Minibinder mutations against a MipA/OmpV family protein

The target is a MipA/OmpV family outer membrane protein from Pseudomonadota, possibly a single domain of it. Its site comprises an exposed strand edge with neighbouring loops and a short helical segment. All structures and binding effects here are computed and would need confirming by experiment.

Target sequence: PIVGLGVRGPHGFFLGTDHGLGWETEALDSTFRFYLAPSASRKDRKHGFEGSDKLRGMGEIKSRAQIGMDAETTLGPVTLSATLAHAFKKSGDSDVGSAYTMLTLGAGATVYEGAAGLVSVALSGTFGDGNYMRTWYGVSARQSANSGYRRYSPKGGLESVGLGATWTLP

Starting binder, 67 residues: LFFLATIINKNGKMTVLLQLYINLIPYSDDDLDPDQKELIQEMFEEPMKQKMEEQVEELEEELEEEQ

The binder pairs its second strand with the target's edge, from target Glu159 to Leu169, and lays a loop and a long helix alongside. Mutations are always in the binder. Each mutant is compared with the reference, the best design so far.

1. p.Thr15Arg/p.Leu39Tyr. Strand residue Thr15 hydrogen-bonds to target Thr168, and helix residue Leu39 rests against target Tyr149. The mutant ranks lower. Arg15 keeps the bond and Tyr39 reaches target Leu55, Met58 and Val139, but binder Ile25 and Asp29 let go of target Tyr152. The added bulk may displace the binder's loop, though neither mutation can be blamed alone.

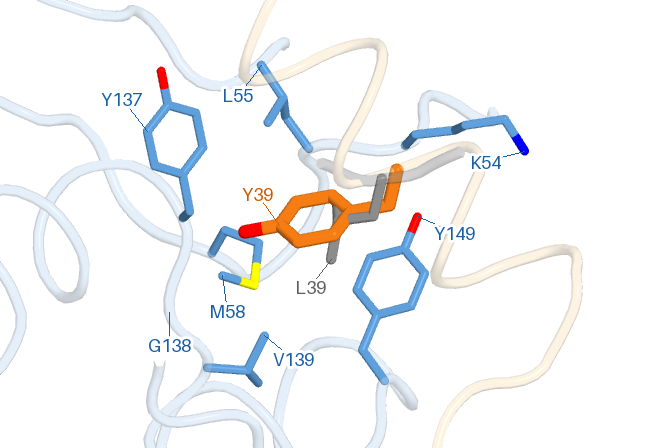
p.Leu39Tyr near target Leu55, Met58, Val139 and Tyr149, with the old side chain gray, the new one orange and target residues blue. Each close-up shows one of several predicted models, with close polar atoms joined by dashes; the text follows the consensus of the predictions, so the two can differ.

2. p.Ile25Thr/p.Glu38Arg. Loop residue Ile25 lies against target Met133, Tyr137 and Tyr152, while Glu38 in the helix forms a salt bridge with target Lys54. The prediction is essentially unchanged. Thr25 loses Tyr137 and Arg38 has no lasting partner, but a new bridge between binder Lys51 and target Glu159 may compensate.

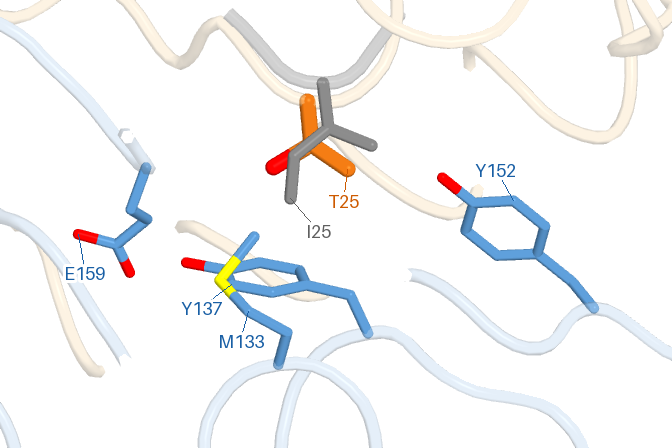
p.Ile25Thr with target Met133, Tyr137, Tyr152 and Glu159.

3. p.Gln36Ala/p.Leu39Ala/p.Glu57Asp. Along the helix, Gln36 touches target Arg150, Leu39 touches target Tyr149, and Glu57 sits near the like charge of target Asp18. The modelled interaction gets weaker. Ala36 loses its contact, Ala39 still meets Tyr149, and Asp57 remains near Asp18. The shorter side chains probably bury less surface without relieving the repulsion.

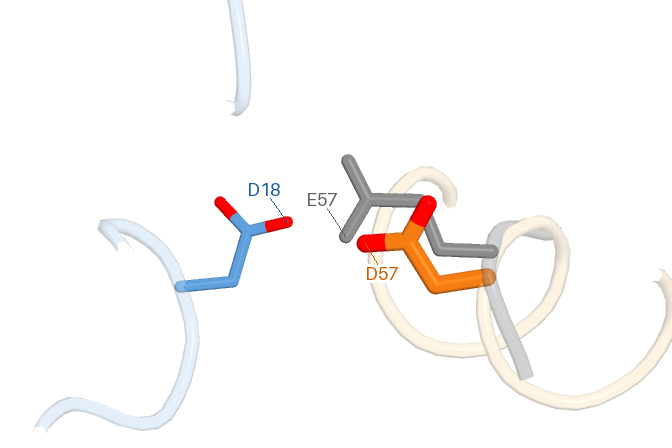
p.Glu57Asp beside target Asp18, with the old binder laid onto the new pose.

4. p.Leu39Met/p.Phe44Leu. Leu39 contacts target Tyr149, and Phe44, further along the helix, covers target Tyr137, Glu159 and Ser160. This pair ranks about level with the reference. Met39 adds target Leu55, whereas Leu44 retains only Tyr137. The gain and loss may cancel, or both sites may simply tolerate another sizeable hydrophobic residue.

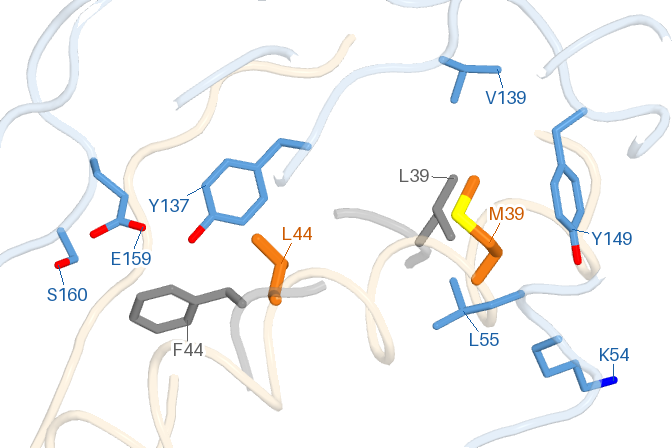
p.Leu39Met/p.Phe44Leu with target Leu55, Tyr137, Tyr149, Glu159 and Ser160.

5. p.Ile22Thr/p.Glu42Asp. Ile22 meets target Val161 through both backbone and side chain. In the helix, Glu42 hydrogen-bonds to target Ser52 and leans on target Lys54 and Leu55. The ranking hardly moves. Thr22 keeps only the backbone bond, and Asp42 gives up Ser52 and Leu55 but forms a salt bridge with Lys54, plausibly an even trade.

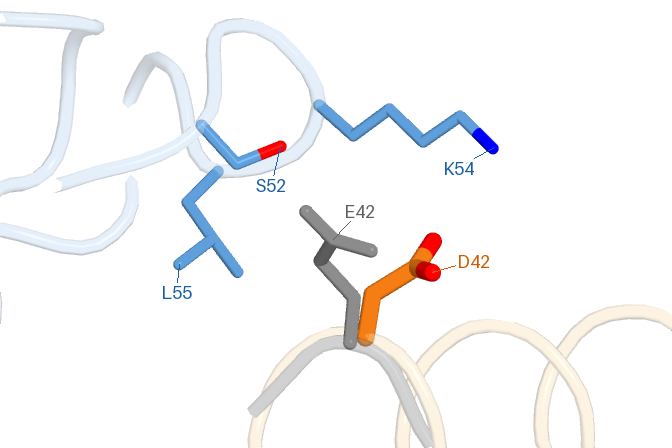
p.Glu42Asp with target Ser52, Lys54 and Leu55.

6. p.Thr15Ala/p.Val16Ile. Thr15 hydrogen-bonds to target Thr168, and Val16 pairs with the backbone of target Trp167. The mutant comes out ahead in the prediction and becomes the reference. Ala15 nestles against Thr168, while the longer Ile16 keeps the pairing and also reaches the Trp167 side chain. Binder Lys51 gains target Thr126 and Glu159. Extra nonpolar contact along the strand is a likely contributor, though the two mutations are not separated.

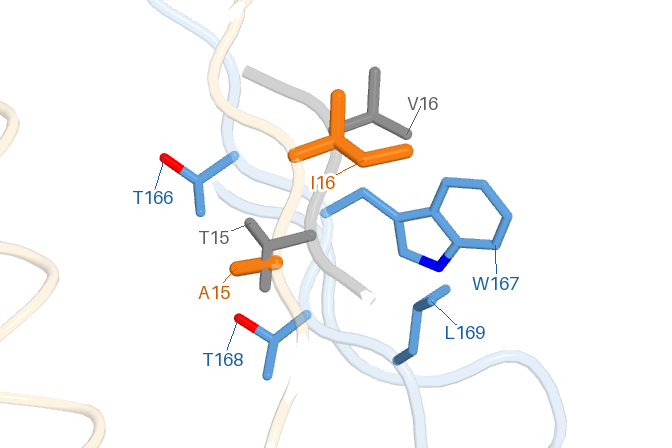
p.Thr15Ala/p.Val16Ile along target Thr166, Trp167, Thr168 and Leu169.

7. p.Ala15Gly/p.Leu63Phe. Ala15 sits against target Thr168, which Leu63, late in the helix, only grazes. These changes are expected to hurt. Phe63 now contacts Thr168, but Gly15 hardly reaches the target, and binder Lys51 loses its recent contacts. Glycine's flexibility may loosen the paired strand, although the bulky phenylalanine could also be responsible.

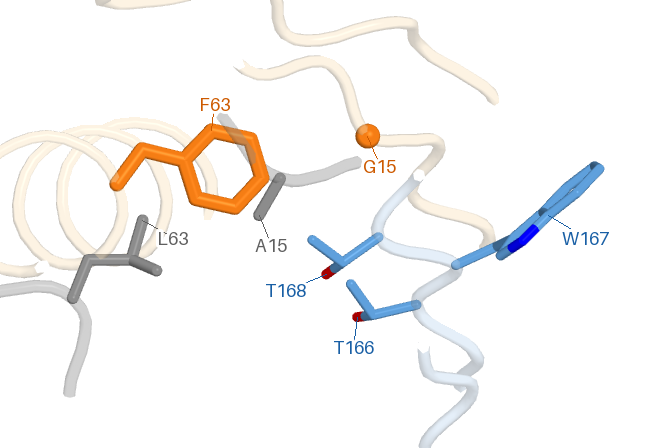
p.Ala15Gly/p.Leu63Phe near target Thr166, Trp167 and Thr168.

8. p.Leu1Met/p.Leu20Tyr/p.Pro47Leu. Leu1 has no regular target partner, Leu20 meets target Leu163 by backbone and side chain, and Pro47 touches target Trp136. The modelled interaction gets stronger, and all three mutations are carried forward. Met1 stays free, Tyr20 holds just the backbone bond, and Leu47 lies against Trp136. Replacing a mid-helix proline restores a backbone hydrogen-bond donor and may steady the helix, but that mutation is not tested alone.

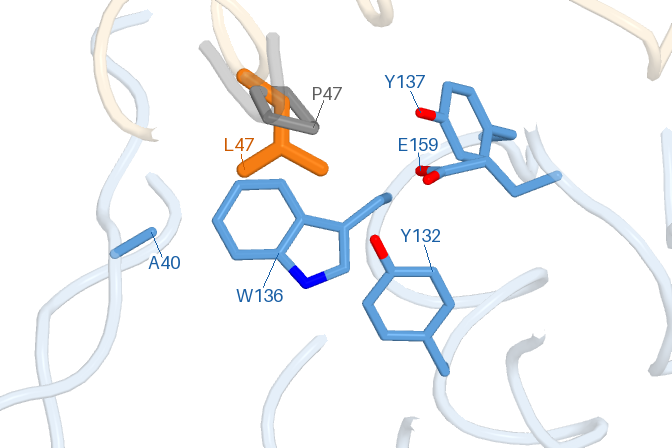
p.Pro47Leu with target Ala40, Tyr132, Trp136, Tyr137 and Glu159.

9. p.Lys10Pro/p.Tyr20Phe. Lys10 occupies a loop with no lasting target contact, and Tyr20 pairs with the backbone of target Leu163. No appreciable change is predicted. Pro10 is likewise unengaged and Phe20 preserves the pairing, suggesting that the tyrosine hydroxyl contributes little.

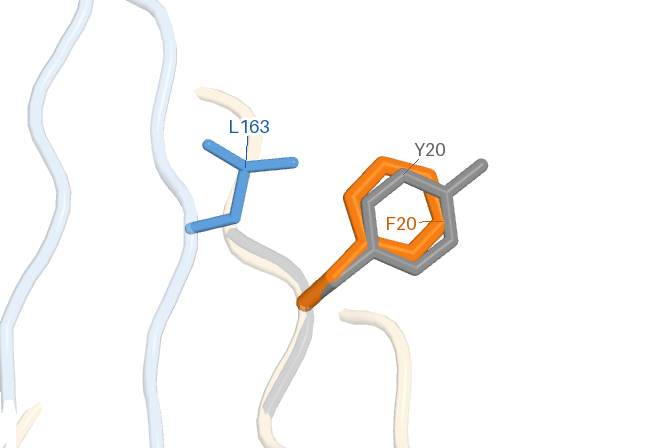
p.Tyr20Phe beside target Leu163.

10. p.Leu39Val/p.Glu46Gln. Leu39 rests on target Tyr149, while helix residue Glu46 hydrogen-bonds to the backbone of target Gly51. Mutant and reference rank about equally. Val39 still reaches Tyr149, and Gln46 keeps the bond and adds target Ser52. An amide of similar length apparently serves as well as the acid.

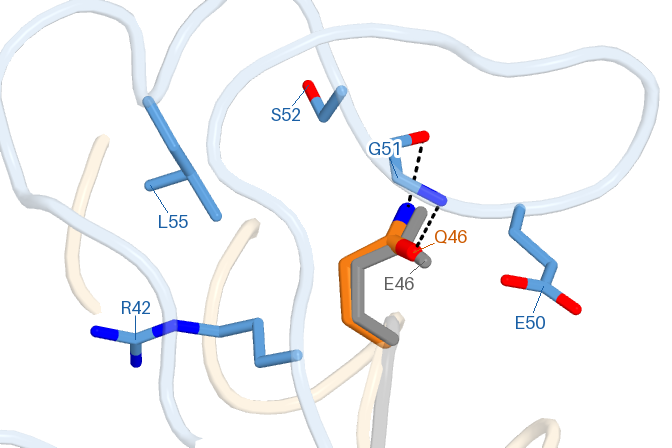
p.Glu46Gln with target Arg42, Gly51 and Ser52.

11. p.Ile8Gln/p.Ser28Leu. Neither Ile8, in the first strand, nor Ser28, in the loop after the second, consistently touches the target. The mutant ranks higher and is the new reference. Gln8 remains uninvolved, but Leu28 settles against target Leu158, and binder Glu46 gains target Arg42 and Ser52. The leucine pairing is the likeliest explanation, since it covers exposed hydrophobic surface, though an indirect effect of Gln8 is possible.

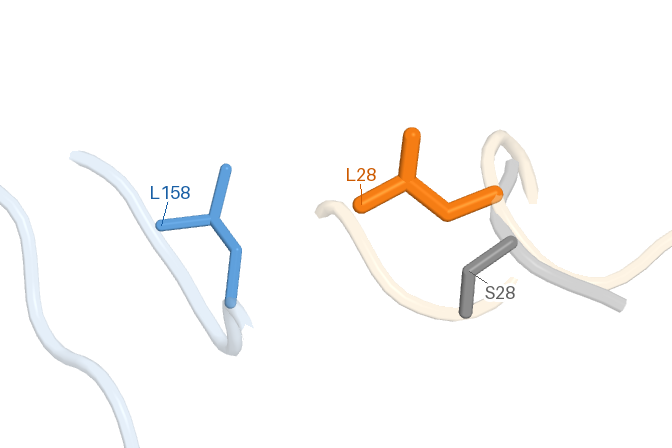
p.Ser28Leu beside target Leu158.

12. p.Leu47Tyr/p.Glu54Asp. Leu47 contacts target Trp136, and Glu54, two helical turns on, has no stable partner. The pair comes out behind in the prediction. Tyr47 adds target Ala40 and a hydrogen bond to target Tyr132, yet Asp54 sits close to target Asp18 and binder Phe44 loses target Glu159. Charge repulsion or crowding by the ring may outweigh the added contacts.

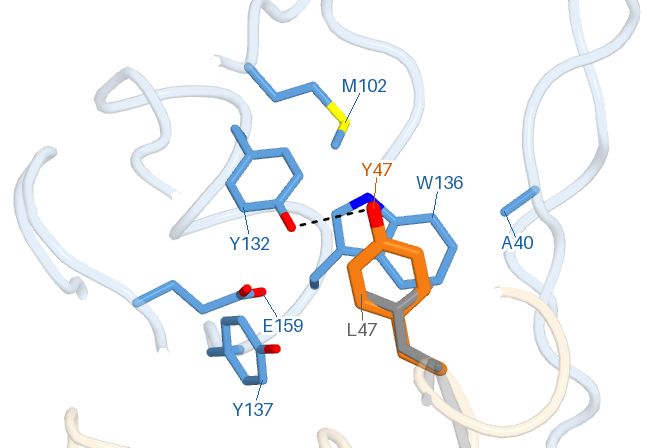
p.Leu47Tyr with target Ala40, Tyr132, Trp136 and Glu159.

13. p.Leu17Glu/p.Glu46Asn/p.Lys51Leu. Strand residue Leu17 brushes target Ala165 and Thr166. Glu46 touches target Arg42, Gly51 and Ser52, and Lys51 hydrogen-bonds to target Thr126. Together the mutations weaken the modelled interaction. Glu17 stays marginal, the shorter Asn46 retains only Gly51, and Leu51 cannot make the Thr126 bond. Lost polar reach from the helix is a plausible cause, although binder Gln19 and Tyr20 also lose contacts with target Leu163.

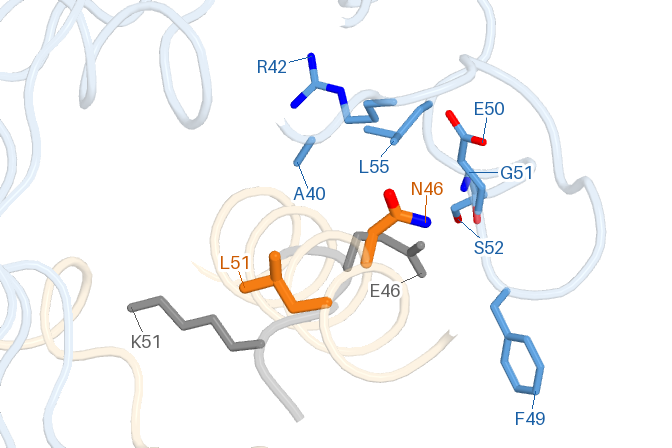
p.Glu46Asn/p.Lys51Leu with target Ala40, Arg42, Gly51 and Ser52.

14. p.Ile40Thr/p.Glu54Lys. In the helix, Ile40 leans on target Tyr152 and Glu54 lacks a partner. The predicted effect is neutral. Thr40 only skims target Tyr137 and Tyr152, and Lys54 just approaches target Asp18. A more suitable charge may offset the lost packing, or both effects may be small.

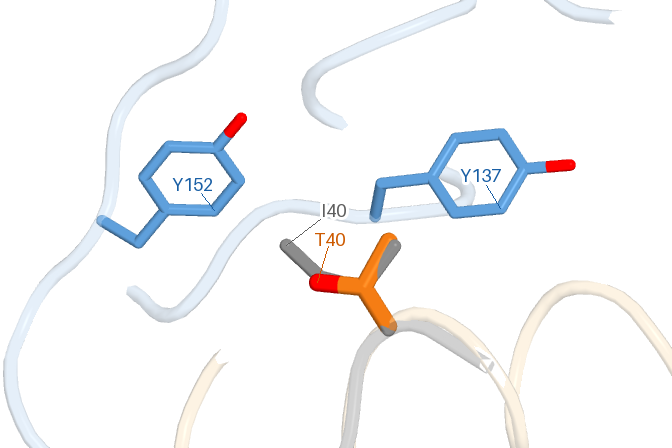
p.Ile40Thr near target Tyr137 and Tyr152.

15. p.Ala15Val/p.Tyr20Phe/p.Glu54Lys. In this reference Ala15 lightly brushes target Thr166 through Leu169, Tyr20 meets target Leu163 by backbone and side chain, and Glu54 is free. The ranking stays much the same. Val15 contacts Thr166 and Thr168, Phe20 keeps only the backbone bond, and the binder's Lys54 touches target Asp18 without forming a salt bridge. These modest gains may be balanced by losses, including binder Leu59 leaving target Thr166.

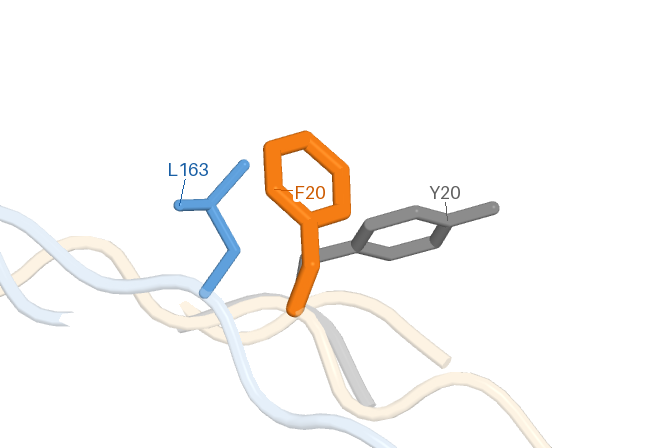
p.Tyr20Phe next to target Leu163.

16. p.Met14Phe/p.Leu32Ala/p.Leu63Val. Met14 pairs with the backbone of target Leu169, loop residue Leu32 lies against target Tyr152, and Leu63 grazes target Thr168. The mutant ranks far lower. Phe14 adds side-chain contact with Leu169 and Val63 stays peripheral, but Ala32 loses Tyr152, and binder Gln36 shifts from target Arg150 to Tyr152. Removing a hydrophobic anchor from the loop is the leading suspect, though the combination cannot establish it.

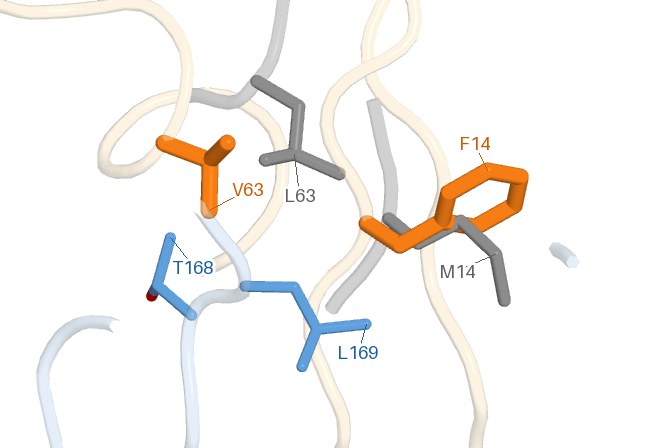
p.Met14Phe/p.Leu63Val near target Thr168 and Leu169.

The best design overall is mutant 11, carrying p.Leu1Met/p.Ile8Gln/p.Thr15Ala/p.Val16Ile/p.Leu20Tyr/p.Ser28Leu/p.Pro47Leu. It ranks far higher than the starting binder, and its interface is predicted with confidence.

Final binder: MFFLATIQNKNGKMAILLQYYINLIPYLDDDLDPDQKELIQEMFEELMKQKMEEQVEELEEELEEEQ

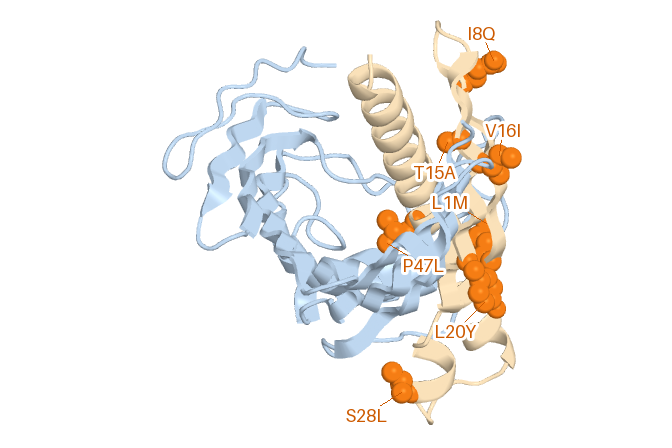
The whole final complex, with the target pale blue, the binder pale orange and side chains that differ from the start as orange spheres.

The predictions favor a binder whose even-numbered positions from 14 to 24 pair through their backbone with the target's strand edge. Hydrophobic side chains reinforce this pairing: binder Ile16 against target Trp167, Leu24 and Leu28 against target Leu158, Leu32 against target Tyr152, and Leu47 against target Trp136. Binder Met43 and Phe44 cover target Tyr137. Within the combinations tried, binder position 15 accepts alanine or valine, position 20 either tyrosine or phenylalanine, and position 39 leucine, methionine or valine.

On the polar side, the models favor glutamate or glutamine at binder position 46 to reach the loop around target Gly51, and lysine at 51 to reach target Thr126. They argue for caution with glycine or arginine at 15, alanine or tyrosine at 39, tyrosine at 47, aspartate at 54 near target Asp18, and especially alanine at 32. Each of these warnings rests on mutations made in combination.